The target is an Imm1 family immunity protein from Actinosynnema, or possibly one domain of it, and the binder is a 73-residue minibinder.

Target sequence: MNTTTGQSVASVVSALLDNRWRHARTQEEVEALVDDLVRASLPHWGTQLYLADQPVDRYSDPSTRLVVSVDPDQGAGALSYHDYRPDGGAWDSLAATTSPGAPALVYDPHGGSRYRPSSTLPLAQVEQAVREFLTDGERPSCLSWQDAEVV

Starting binder: SDEDLSEDTQIENMLKYQRAKLLVVLTVKKLRKKGITSLEAIFEGAKDILDSLNPKVRKKVEKFIVKLHKKLN

In silico complex, binder last:
Amino acid sequence: MNTTTGQSVASVVSALLDNRWRHARTQEEVEALVDDLVRASLPHWGTQLYLADQPVDRYSDPSTRLVVSVDPDQGAGALSYHDYRPDGGAWDSLAATTSPGAPALVYDPHGGSRYRPSSTLPLAQVEQAVREFLTDGERPSCLSWQDAEVV
Amino acid sequence: SDEDLSEDTQIENMLKYQRAKLLVVLTVKKLRKKGITSLEAIFEGAKDILDSLNPKVRKKVEKFIVKLHKKLN
């Protein structure tokens, strides 16, 4: 008999970070993962994040994902939200204004495709959006979004 | 060993498969807004996506296209 809820709230965060899968279940593990990904200056740009009721692996079919690229030296990042559901789509982050000289973050881990500079956000906003996504797996409401530029 | 390099290939295949599925869905949505719904049109619209995939992933995406078309009819 479980008196907590009539719903399952056991979710697992899965991240493809630096070509390795990490899975986080506890708040402490999630906090460590977020700290690592926002500080990552990696040769494999773009951390892939998933929230599901099981760890994401080769047999998984996650409903959504968040792709996160960061440049810690410039204090900037960019995100793409992908929704595999029937009315889904793909969207890139949209800054309120495009700063002059905003870096174009790397999107595709294989080819060096880049986000538009209009997708570049301060790391604080990137981190907030990541935390929101990891709560419910939905498109973070703390950001504005534009249709994804396919790469 | 050379065979152990397949872990990276497995990750890549999964990412390519999921990406290709999303792109197919977007293609289908675009075609349907134009009143185009045939299976032939979907395969033609997805030709470049399919041609970029290895045979294993391509076969999966092709099956997805057929299934998606059947579901939408």

The site combines target strand residues, including Leu16, Trp21, Gln48 and His82, with loop residues such as Asp57 to Pro62, Tyr84 to Gly88, and Val151. All structures and binding outcomes here are computed, not measured. Each step tests one mutation against the parent, the best design so far.

## Step 1: Tyr17

Problem: What does phenylalanine in place of Tyr17, in the binder's first helix, do?

Solution: Predicted binding is essentially unchanged. Tyr17 has no steady target contact to lose, and the variant cannot be placed reliably on the target. The starting design remains the parent.

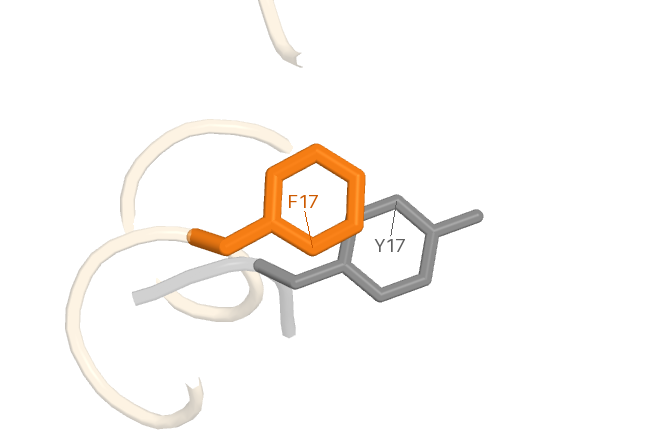
Phenylalanine in place of Tyr17, with the old side chain gray and the new one orange; target residues, blue in other close-ups, are too distant to appear. Throughout, dashed lines are the polar contacts of just the one model drawn; some don't hold up in repeat predictions, and the text doesn't count them.

## Step 2: Glu12

Problem: How does leucine in place of Glu12, in the same helix, fare?

Solution: It leaves predicted binding about the same and is not kept. Glu12 rests against the target's His110, but the variant's position is too uncertain to say what leucine touches.

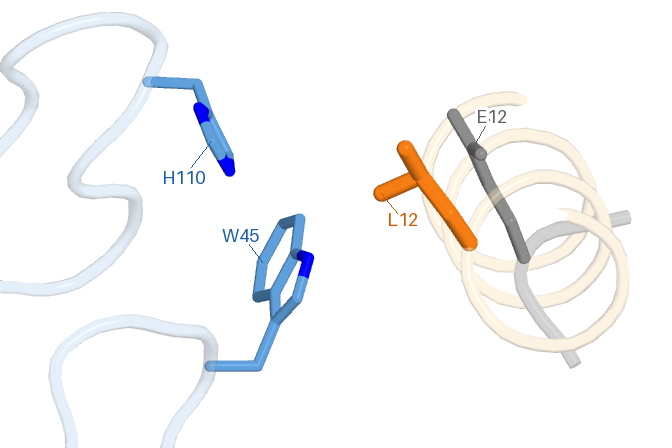
Leucine in place of Glu12, with target Trp45 and His110.

## Step 3: Ile11

Problem: What follows from alanine in place of Ile11, early in the first helix?

Solution: Predicted binding is greatly improved, and this becomes the parent. Ile11 lies against target Leu16 and Trp21, whereas Ala11 touches Trp45 and hydrogen-bonds through its backbone to Asn19.

The binder shifts: its Gln18 reaches target Arg65, and its Lys21 and Val25 meet Tyr84, although its Leu15 leaves Leu16. The smaller side chain probably lets the whole helix settle more closely.

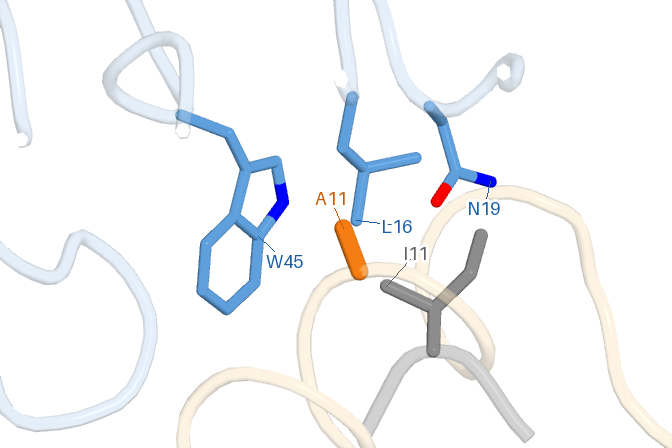
Alanine in place of Ile11, with the old binder laid onto the new pose, beside target Leu16, Asn19 and Trp45.

## Step 4: Arg19

Problem: What is the effect of phenylalanine in place of Arg19, midway along that helix?

Solution: Predicted binding is sharply reduced, so arginine stays. Both side chains touch target Val151, but only arginine hydrogen-bonds to its backbone. This end of the target chain seems to need a polar partner, which a phenyl ring cannot provide.

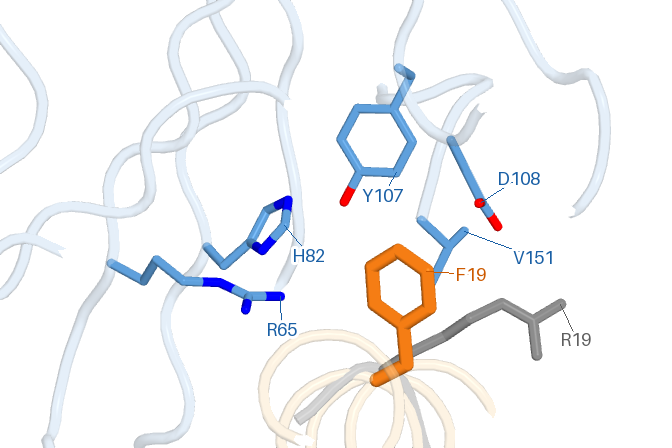
Phenylalanine in place of Arg19, with target Arg65, His82, Tyr107, Asp108 and Val151.

## Step 5: Lys60

Problem: Does arginine in place of Lys60, in the binder's third helix, matter?

Solution: Predicted binding is improved, and the mutation joins Ala11 in the parent. Lysine only grazes target Tyr59, while arginine lies against it and hydrogen-bonds to the backbone of Arg58, Tyr59 and Ser60. The charge is the same, so the benefit likely comes from arginine's longer reach and broad array of hydrogen-bond donors. Binder Leu15 also regains target Leu16.

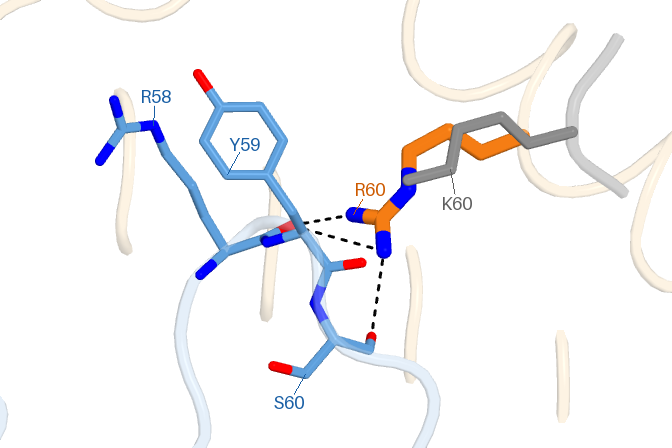
Arginine in place of Lys60, with target Arg58, Tyr59 and Ser60.

## Step 6: Arg32

Problem: What happens with methionine in place of Arg32, late in the first helix?

Solution: The mutation reduces predicted binding and is dropped. Arg32 forms a salt bridge with target Asp87, and uncharged methionine finds no lasting partner. Binder Met14 gains target Tyr50 while Leu15 loses Leu16, but the missing charge pair is the simplest explanation.

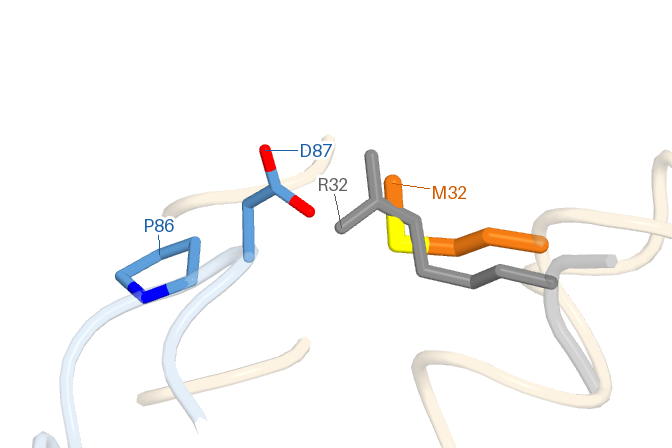
Methionine in place of Arg32, with target Pro86 and Asp87.

## Step 7: Leu22

Problem: How does isoleucine in place of Leu22, in the middle of the first helix, compare?

Solution: Predicted binding is greatly reduced, and the parent stands. Leu22 nestles among target His82, Tyr84, Ala90 and Val151, while the variant has no dependable placement. Isoleucine is the same size but branches nearer the backbone, suggesting that shape matters here.

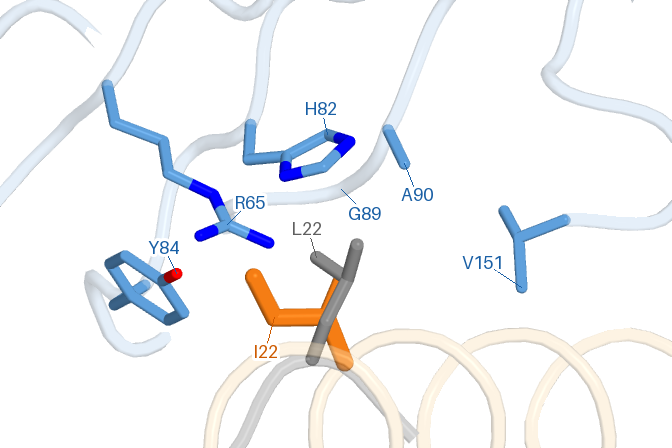
Isoleucine in place of Leu22, with target residues including His82, Tyr84, Ala90 and Val151.

## Step 8: Leu15

Problem: What comes of methionine in place of Leu15, one turn beyond Ala11?

Solution: Predicted binding is much reduced, so leucine is retained. Leu15 sits against target Leu16 and Gln48; with methionine, the binding arrangement becomes uncertain. A longer, unbranched chain may fill this spot less well.

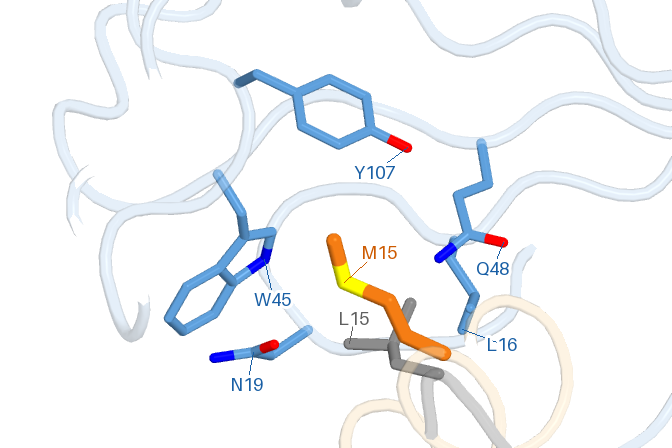
Methionine in place of Leu15, with target residues including Leu16, Trp45 and Gln48.

## Step 9: Lys21

Problem: What does tryptophan in place of Lys21, in the first helix, bring?

Solution: Predicted binding is reduced, and lysine stays. Tryptophan preserves the contact with target Tyr84 but gives up the salt bridge to Asp61, a likely cost. Binder Gln10 and Ala11 gain hydrogen bonds to target Asn19, yet Ala11 and Leu15 lose Leu16, and Tyr17 loses its hydrogen bond to Asp61.

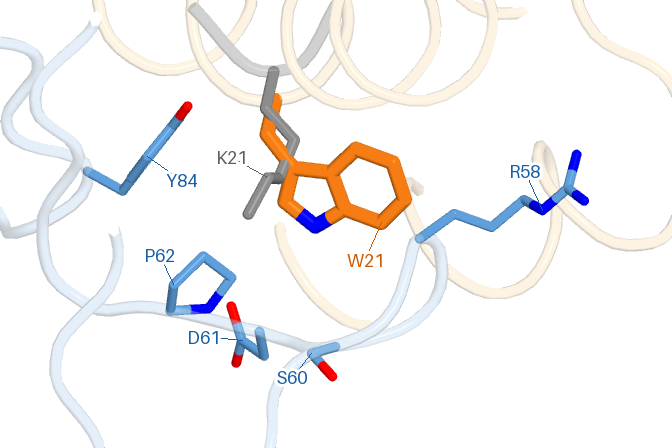
Tryptophan in place of Lys21, with target residues including Asp61 and Tyr84.

## Step 10: Leu15

Problem: How does the binder respond to phenylalanine in place of Leu15?

Solution: A large reduction in predicted binding rules it out. Leucine's fit against target Leu16 and Gln48 gives way to an unresolved arrangement. Since both a flexible chain and a bulky ring fare poorly, the spot appears to favor leucine's compact fork.

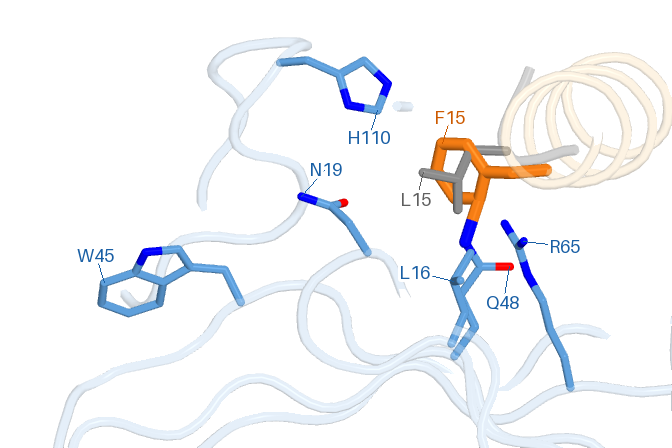
Phenylalanine in place of Leu15, with target residues including Leu16, Trp45 and Gln48.

## Step 11: Leu72

Problem: What about isoleucine in place of Leu72, near the end of the third helix?

Solution: This improves predicted binding and is carried forward with Ala11 and Arg60. Both side chains rest on target Pro86, and far away binder Glu12 picks up His110. These contacts do not clearly explain the gain.

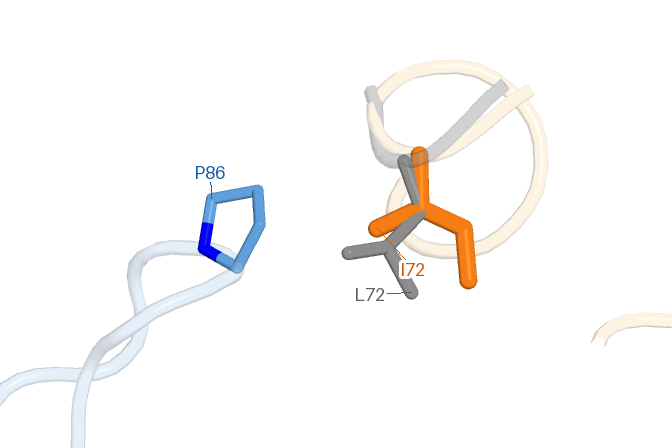
Isoleucine in place of Leu72, with target Pro86.

## Step 12: Leu22

Problem: What results from threonine in place of Leu22?

Solution: Predicted binding is steeply reduced, and the mutation is discarded. No trustworthy placement emerges. Shorter and more polar than leucine, threonine probably cannot fill the space among target His82, Tyr84, Ala90 and Val151.

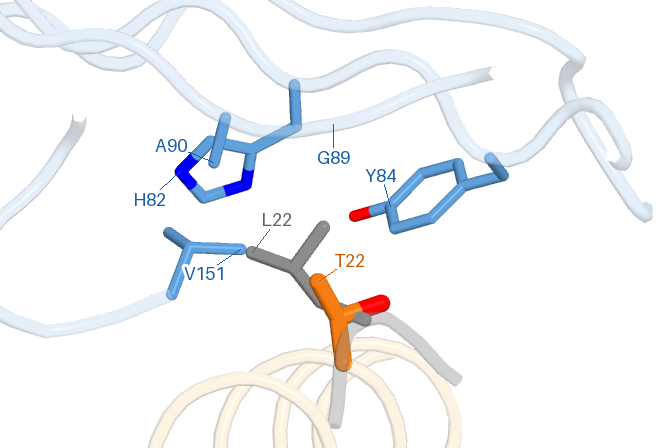
Threonine in place of Leu22, with target His82, Tyr84, Gly89, Ala90 and Val151.

## Step 13: Ala11

Problem: Where does valine in place of Ala11 lead?

Solution: It greatly reduces predicted binding, so alanine remains. In this parent Ala11 tucks against target Leu16 and Asn19, while the valine variant cannot be positioned with confidence. Together with the earlier isoleucine, this suggests there is little room for a branched side chain.

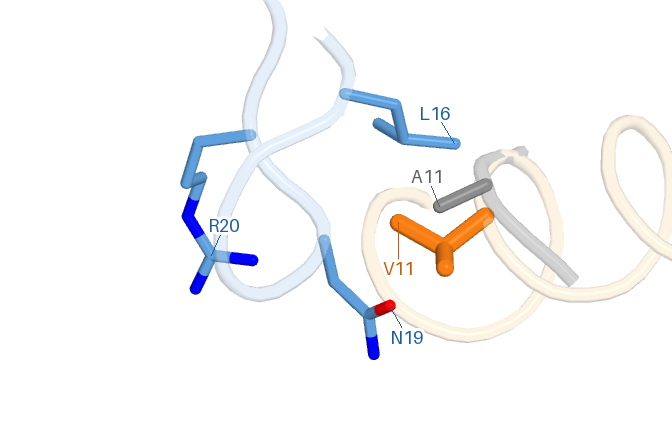
Valine in place of Ala11, with the variant laid onto the parent's pose, beside target Leu16, Asn19 and Arg20.

## Step 14: Leu22

Problem: What is the outcome of glutamate in place of Leu22?

Solution: Predicted binding is heavily reduced, and the parent is kept. Glutamate still touches target His82 and Ala90 and hydrogen-bonds to Tyr107, but loses Tyr84 and Val151. Elsewhere, binder Arg19 gains Tyr107 and a salt bridge to Asp108, and Leu15 meets Trp45, while Lys29 loses its bond to the Gly88 backbone. The new contacts apparently cannot offset putting a charge where leucine's nonpolar shape fits.

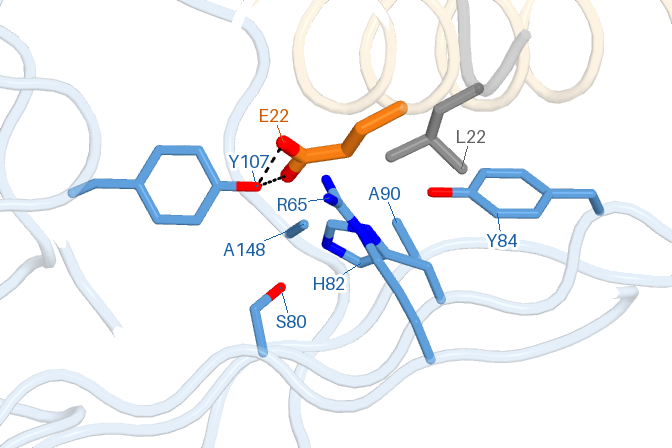
Glutamate in place of Leu22, with target residues including His82, Tyr84, Ala90 and Tyr107.

## Step 15: Tyr17

Problem: What does phenylalanine in place of Tyr17 do in the current parent?

Solution: Predicted binding is again about unchanged, and tyrosine is retained. Tyr17 now hydrogen-bonds to target Asp61, whereas phenylalanine simply leans on it, and binder Lys21 gains a bond to the Pro62 backbone. The hydroxyl seems dispensable, or its loss is compensated.

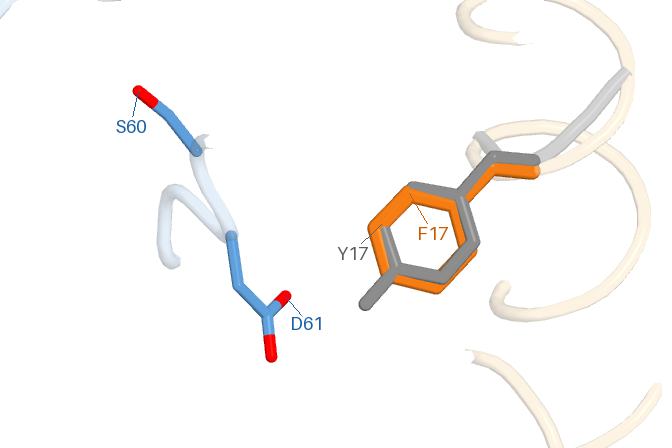
Phenylalanine in place of Tyr17, with target Ser60 and Asp61.

## Step 16: Leu23

Problem: How does isoleucine in place of Leu23, in the first helix, fare?

Solution: Predicted binding is effectively unchanged, so the parent stays. Either side chain touches target Val151, suggesting a forgiving position. Binder Leu15 and Tyr17 add contacts with target Trp45 and Asp61, respectively, while Glu12 loses His110 and Arg60 loses its bond to the Ser60 backbone.

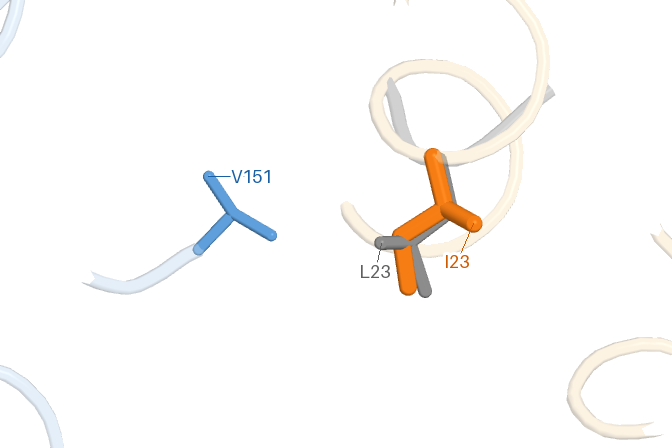
Isoleucine in place of Leu23, with target Val151.

## What this target wants

The best design carries alanine in place of Ile11, arginine in place of Lys60 and isoleucine in place of Leu72. Its predicted binding is greatly improved over the start, with a confidently modelled interface.

Final binder: SDEDLSEDTQAENMLKYQRAKLLVVLTVKKLRKKGITSLEAIFEGAKDILDSLNPKVRKRVEKFIVKLHKKIN

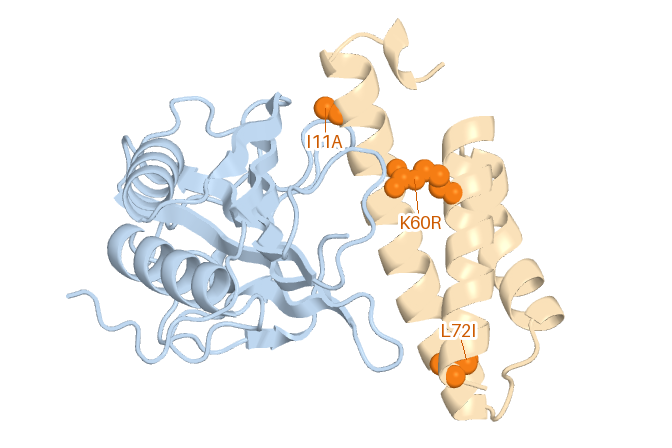
The final complex, with the target pale blue, the binder pale orange and the side chains that differ from the start as orange spheres.

The predictions favor a closely fitted first helix: small Ala11 beside target Leu16 and Asn19, Leu15 against Gln48, and Leu22 among His82, Tyr84, Ala90 and Val151. Around these they favor positive side chains, with binder Lys21 and Arg32 pairing with target Asp61 and Asp87, and Arg19 and Arg60 bonding to the backbone at Val151 and the Arg58 loop. Isoleucine is preferred to leucine at binder position 72, by target Pro86, while positions 17 and 23 tolerate the conservative changes tried.

The predictions argue against branched bulk at binder position 11, replacing Leu15 or Leu22 even with similar residues, and trading the charges at 19, 21 or 32 for hydrophobic side chains.